Substitutions in a minibinder against a T9SS type A sorting domain-containing protein

The target is a T9SS type A sorting domain-containing protein from Chitinophagaceae.

Target sequence: MINEVLVNPDPFTNAFTLEINCNQNLHAIVRLINAEDRIVKLFSWYLLKGANITSIEDISSTVGGKCRLDVINQDGTLLHTIDVTQSN

Starting binder: MTPEEILSSFVRFIRSQLKSFLSDVDDDEDKEELQWFEDSLDALTALIPPNFDELDDKDDNFRLYFEALSSFYRDFRRAVKKRR

Structure prediction before any mutation:
């Protein structure tokens, strides 16, 4: 389903470009969790087969560190998760 | 209205729009794809806290979930437009 998830830049300060490559259409939920284990971004995204690119902006920077980006399937199962680093 | 009531009302609105459009769709592949929106709404709704009073940042949490539902509805509207 998900071939890869790319974040640029990594580390990021307050924004990054998210690229999700998938081999089929799917409606996903994207969740970004900061180093304090708080959800700071949450949105749905209808992904088309191939490359899908969007910007994640205005990411709260109360603490830097290791964040987690989750891609959740329309049925609520976790499809993909990556670690991304926020610089402060 | 409480944050929970506002979000619940927004979910009910979106679900009614999904059901209305799904009843108008004839194509089996379109029906299956739109069912993904209903499943996604269920999954997104399950993430919403049942009680905001115990959250440290309840205004930030309200904005987070309200914007997530708004984004969901925008995705739905875009999908509907492509088919009409």
């Amino acid at each position: 389903m998900i071939n890869e998830v790319l974040v640029n830049p990594d580390p990021f300060t307050n924004a990054f470009t998210l690229e999700i490559n998938c081999n089929q259409n799917l409606h996903a939920i994207v969740r970004l969790i900061n180093a304090e284990d708080r959800i700071v971004k949450l949105f749905s995204w209808y992904l088309l087969k191939g490359a899908n690119i969007t910007s994640i902006e205005d990411i709260s920077s109360t603490v830097g560190g290791k964040c987690r980006l989750d891609v959740i399937n329309q049925d609520g199962t976790l499809l993909h998760t990556i670690d991304v680093t926020q610089s402060n | 209205m409480t944050p929970e009531e506002i979000l619940s009302s927004f979910v009910r609105f979106i679900r009614s729009q999904l059901k209305s459009f799904l009843s108008d769709v004839d194509d089996d592949e379109d029906k299956e794809e739109l069912q993904w929106f209903e499943d996604s709404l269920d999954a997104l709704t399950a993430l919403i806290p049942p009680n905001f009073d115990e959250l440290d940042d309840k205004d930030d949490n309200f904005r987070l979930y309200f914007e997530a539902l708004s984004s969901f509805y925008r995705d739905f509207r875009r999908a509907v437009k492509k088919r009409r």

Nothing here is measured in a lab: the structures and the effect of each change are all computed predictions.

1. L47I/A68G seems to diminish predicted affinity sharply, so the starting design stays. Binder Ala68, in helix 3, originally rests on target Leu42, while Leu47, in helix 2, grazes target Ile29, Arg31 and Leu42. Glycine removes a methyl group and may loosen the helix, but the variant cannot be placed reliably, so the cause is uncertain.

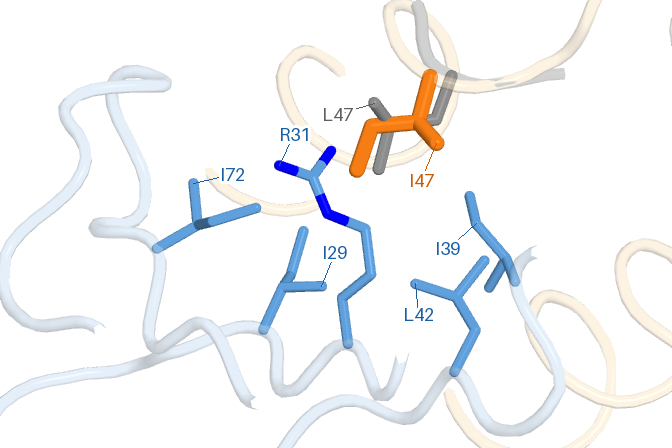
L47I near target Ile29, Arg31 and Leu42, with the old side chain gray, the new one orange and target residues blue. In every panel, a dashed line is a polar contact in that particular model; the discussion ignores those that don't recur across predictions.

2. For A43V/N51E, the computed verdict is stronger binding, and both carry forward. In helix 2, valine settles against target Ile29 and Gly76, which alanine only brushes, though binder Glu33 stops leaning on target Tyr46. Binder loop position 51 makes no lasting contact either way, so better nonpolar packing is the likelier explanation.

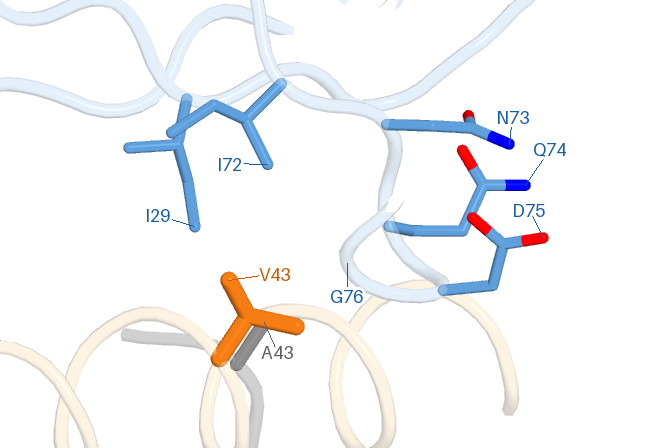
A43V beside target Ile29, Gln74 and Gly76.

3. Predicted affinity after W36G/L55S/D75Q is improved, making this the best design so far. Binder Gln75, in helix 3, keeps a hydrogen bond to target Ser44 and adds others to the backbone of Ser44 and Tyr46; unlike aspartate, its amide can donate as well as accept. Removing binder Trp36 gives up packing against target Asn25, Leu26, Tyr46 and Gln74, while binder position 55 stays off the interface. Helix 2 contacts also shift: Glu33 and Asp39 gain bonds to target His27 and Gln74 respectively, while Glu33 loses one to target Tyr46 and Ser40 one to target His27. No substitution can take sole credit.

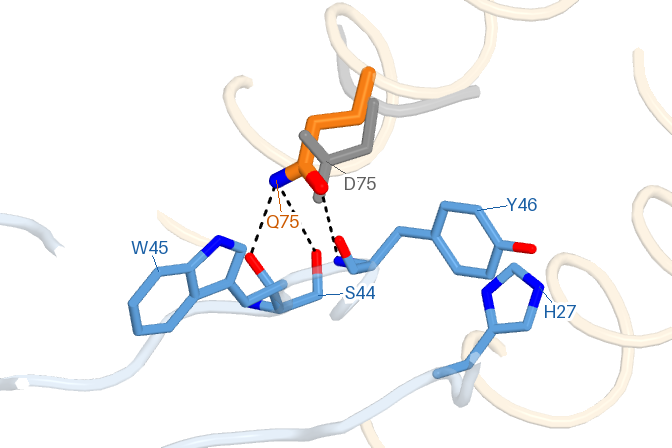
D75Q with target Ser44, Trp45 and Tyr46.

4. The way I read the prediction, E33R/F37L/A68G is a large loss for binding, and it is dropped. Binder Arg33 and Leu37 retain their predecessors' contacts around target His27, but Gly68 hardly reaches target Leu42, and binder Asp39 and Gln75 each lose a hydrogen bond. A68G is the suspect shared with design 1, although neither design isolates it.

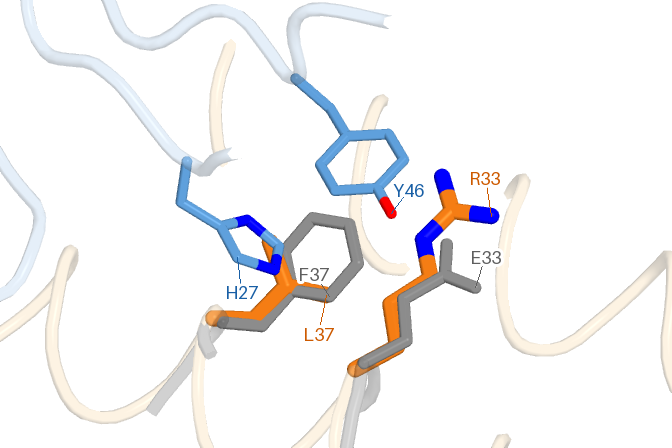
E33R/F37L with target His27 and Tyr46.

5. Per the model, F72H/A79F probably enhances recognition of the target, and it becomes the best design so far. Binder Phe72 only skims target Ser44, whereas histidine sits against it and forms a hydrogen bond, so a polar ring plausibly suits this spot. Binder Phe79 has no stable contact but could help indirectly, and Glu33 regains its bond to target Tyr46.

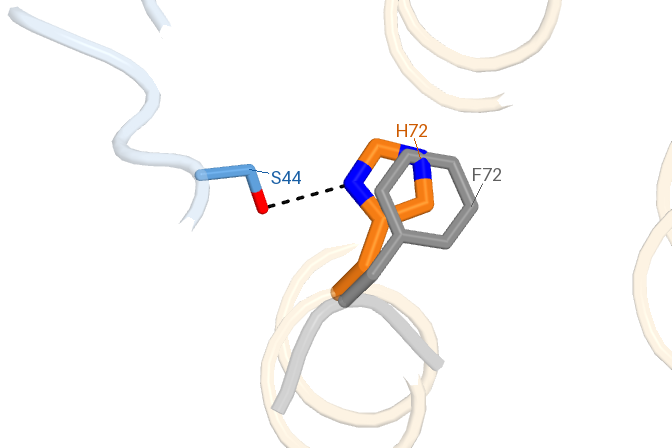
F72H next to target Ser44.

6. The model estimates that F13K/D39A barely changes binding, so design 5 stays. Binder Ala39 still lies against target Gln74 without aspartate's hydrogen bond, suggesting that the bond is dispensable. Position 13, in binder helix 1, does not engage the target.

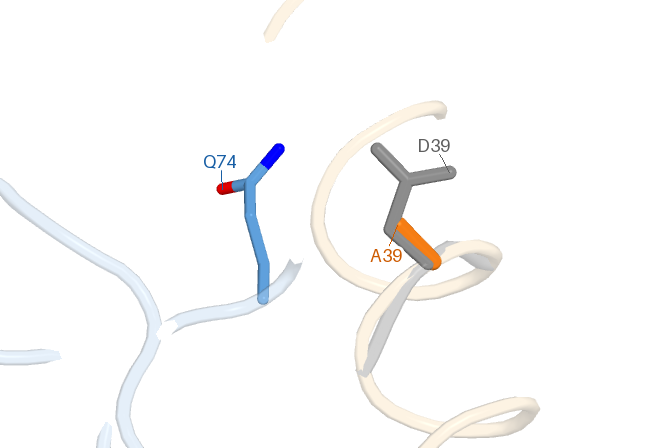
D39A next to target Gln74.

7. E33D/Q75G seems to leave predicted affinity intact and is not kept. Binder Asp33 still bonds to target His27 and Tyr46, but the hydrogen bonds from binder positions 72 and 75 disappear. Binder Ser71 may compensate, since it now meets target Phe43 and bonds to the backbone of target Ser44.

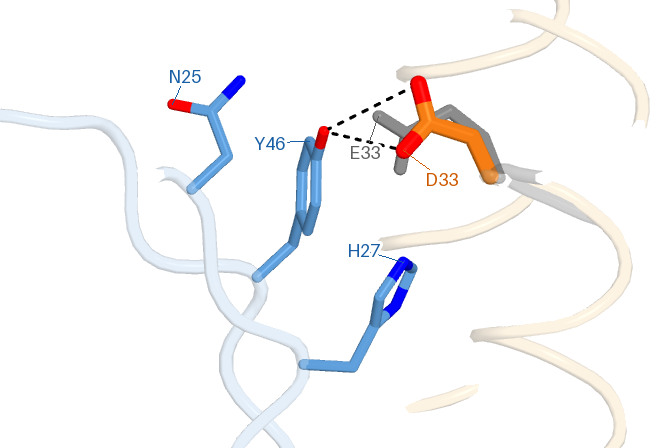
E33D with target Asn25, His27 and Tyr46.

8. For L64Y/S71Q, the computed verdict is much weaker binding, and the pair is dropped. Binder Leu64, in helix 3, nestles among target Ile39, Val40, Lys41 and Leu42, whereas tyrosine keeps only Val40. The larger ring probably fits poorly, and new hydrogen bonds from binder Gln71 to target Ser44 do not rescue the design.

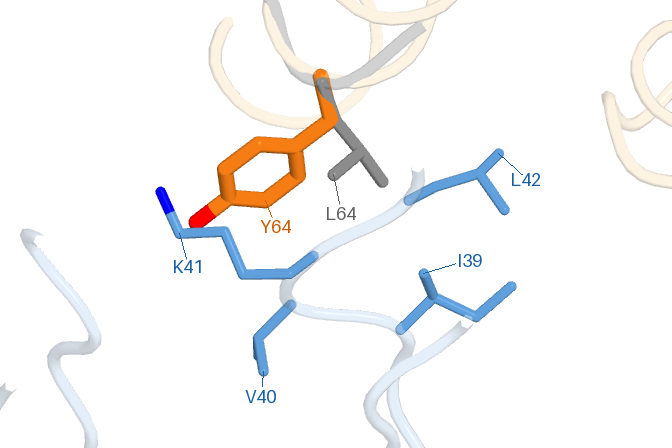
L64Y with target Ile39, Val40, Lys41 and Leu42.

9. Predicted affinity after L64E/A68Y is greatly reduced, so neither is retained. Binder Glu64 brings a charge to a largely nonpolar patch and only grazes target Val40. Binder Tyr68 reaches target Lys41 and Leu42, but its neighbor Tyr65 loses contact with Leu42. Disrupted packing appears to outweigh a new salt bridge between binder Asp53 and target Arg38.

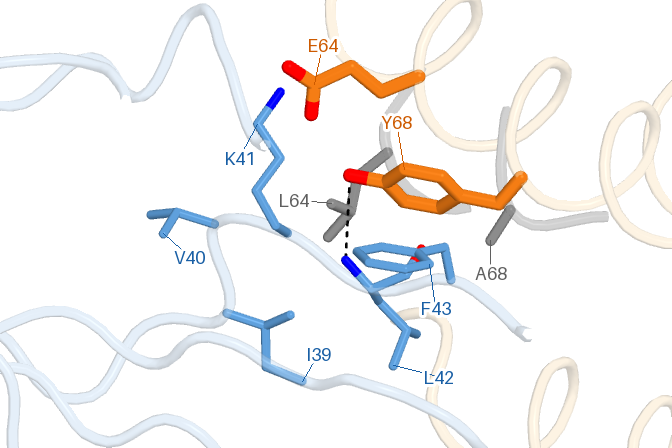
L64E/A68Y along target Ile39 to Phe43.

10. As I see it, E33Y/D57E is a non-event for modelled binding, and design 5 stands. Binder Tyr33 keeps the backbone hydrogen bond to target His27 and lies against His27 and Tyr46, giving up glutamate's other bonds. Binder Glu57 gains a salt bridge to target Arg38 as binder Asp56 loses its own, which looks like an even trade.

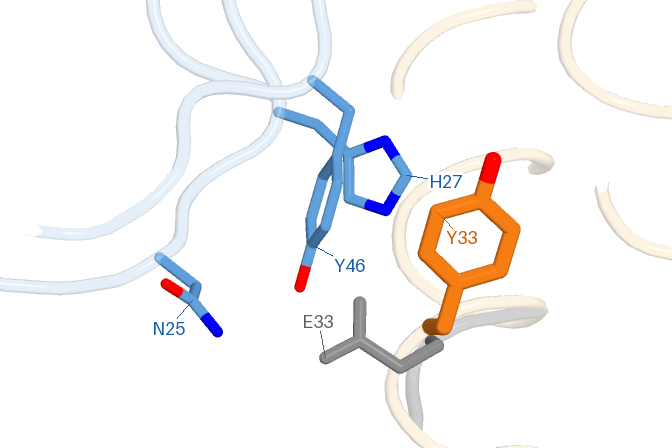
E33Y with target Asn25, His27 and Tyr46.

11. Per the model, L22I/S40V probably leaves recognition intact, and it is not adopted. Binder Val40 fits against target His27, Ile29 and Gln74, which serine only brushes, and binder Phe79 now meets target Tyr46. Binder position 22 stays off the interface. The contacts do not explain why the added packing brings no gain.

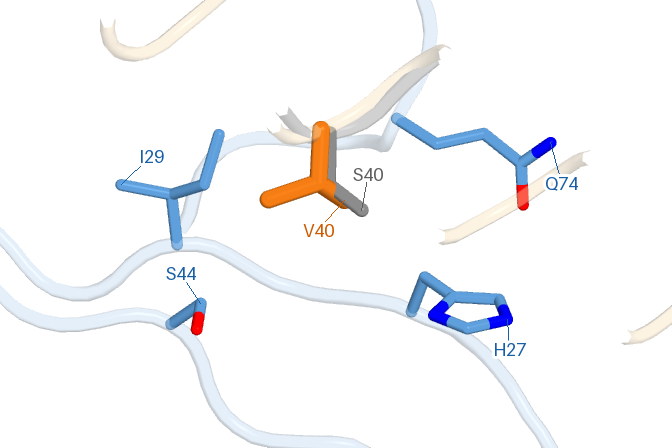
S40V among target His27, Ile29 and Gln74.

12. The model estimates that S40H/L64M greatly diminishes binding, so it is discarded. There is no trustworthy placement from which to read new contacts. Histidine might crowd target His27 and Ile29, or flexible methionine might fit the target's Ile39 to Leu42 stretch less well than leucine.

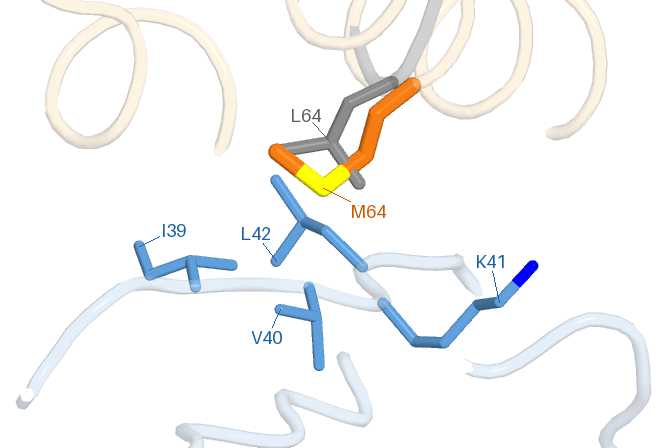
L64M with target Ile39, Val40, Lys41 and Leu42.

13. Q35K/D39A/L47I seems to preserve predicted affinity, and design 5 stays. Binder Ile47 now rests on target Leu42, Ala39 again gives up the bond to target Gln74, and binder Lys35 makes no lasting contact. Tolerance of L47I here points further toward A68G as the problem in design 1, although the background differs.

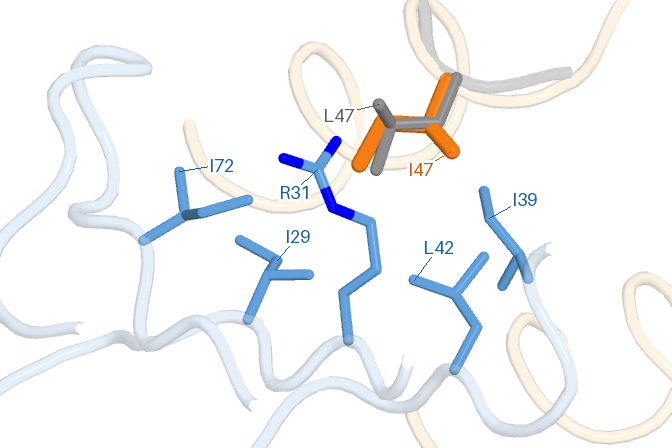
L47I near target Ile29, Arg31 and Leu42.

14. For E32K/S40V/L64I, the computed verdict is neutral for binding, and nothing carries forward. Binder Ile64 holds target Val40 and Leu42 but lets go of Ile39 and Lys41, and binder Glu33 loses its bond to target Tyr46. Binder Val40 adds the same packing as in design 11, possibly masking a cost, while binder Lys32 stays off the interface.

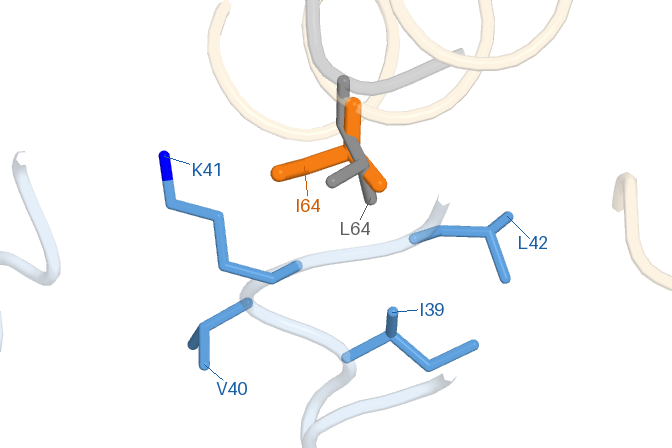
L64I with target Ile39, Val40, Lys41 and Leu42.

15. Predicted affinity after D42Y/S71T is essentially unchanged, so the pair is left behind. Binder Tyr42 finds no stable partner, and Thr71 only skims target Phe43 and Ser44, as befits a modest increase in size. Binder Gln75 picks up target Trp45 without evident benefit.

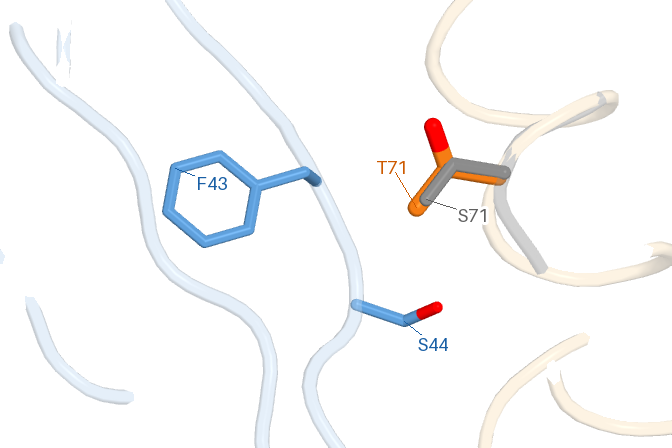
S71T beside target Phe43 and Ser44.

16. To my eye, A68W/S71H is a large loss for predicted binding, and it is rejected. Binder Trp68 covers target Ile39, Lys41 and Leu42, while binder Leu64 loses target Ile39, Val40 and Lys41. The bulky indole probably displaces the leucine. Binder His71 contacts target Phe43 and bonds to the Ser44 backbone, but its size could also contribute to the loss.

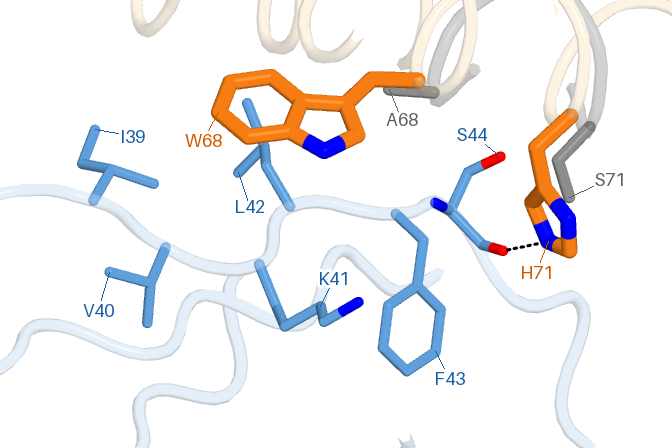
A68W/S71H along target Ile39 to Ser44.

17. Per the model, E33L/G36L/S40N probably impairs recognition severely, and design 5 stays. Binder Leu33 loses glutamate's bonds to target His27 and Tyr46. Binder Leu36 meets target Gln74, and binder Asn40 bonds to target Ser44 and the backbone of His27 and Ala28. Meanwhile, binder His72 and Gln75 lose bonds to Ser44, and binder Asp39 loses its bond to Gln74. The new contacts may come at the expense of a better polar network.

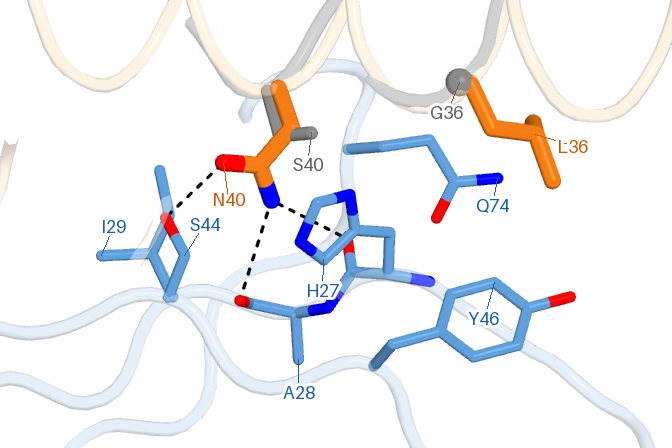
G36L/S40N with target His27, Ala28, Ser44 and Gln74.

18. The model estimates that D39A/P50E leaves binding about the same, so it is not kept. Binder Ala39 once more touches target Gln74 without a hydrogen bond, and binder loop position 50 has no lasting contact before or after.

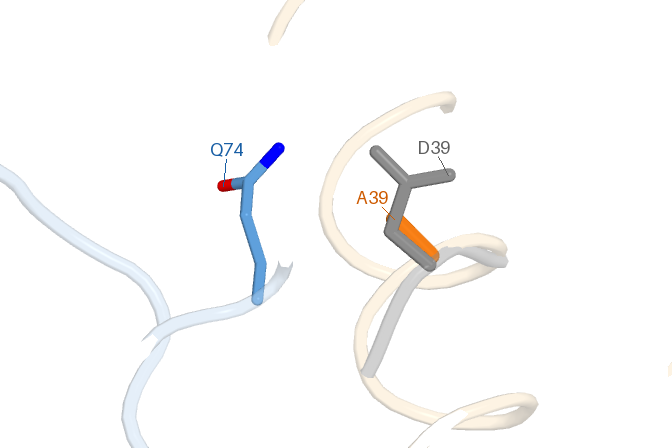
D39A beside target Gln74.

The overall best is design 5, which carries W36G/A43V/N51E/L55S/F72H/D75Q/A79F. It is predicted to bind far better than the start, with a confidently modelled interface.

Final binder: MTPEEILSSFVRFIRSQLKSFLSDVDDDEDKEELQGFEDSLDVLTALIPPEFDESDDKDDNFRLYFEALSSHYRQFRRFVKKRR

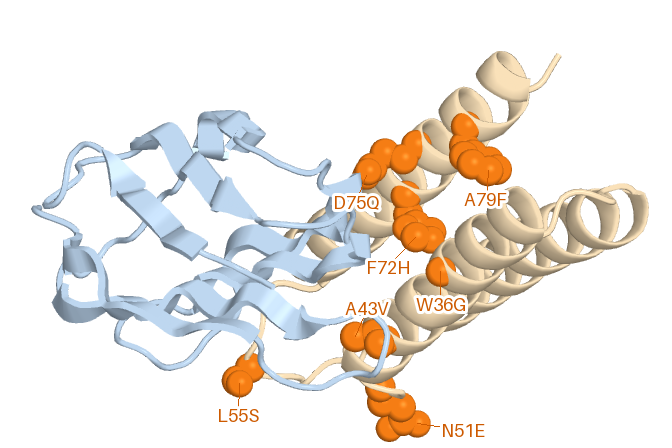
The final complex, with the target pale blue, the binder pale orange and side chains that differ from the start as orange spheres.

Above all, the predictions favor snug nonpolar packing on target Ile39 to Leu42. That means leucine at binder position 64, with isoleucine tolerated alongside S40V, and alanine at 68, supported by binder Leu44 and Tyr65. Valine at binder position 43 appears to suit target Ile29 and Gly76.

Around target His27, Ser44 and Tyr46, they favor hydrogen-bonding side chains: binder Glu33, His72 and Gln75. This region is more forgiving, since designs with Asp33, Tyr33 or Gly75 hold level. The bond from binder Asp39 looks optional, and an acidic side chain at either 56 or 57 can pair with target Arg38.

The predictions argue against glycine or large aromatics at binder position 68, and against tyrosine, glutamate or methionine at 64. They also lean toward small residues at 36, 40 and 71. Each of these preferences is inferred from substitutions made in combination, but extra hydrogen bonds never rescue a design in which position 64 loses most of its packing.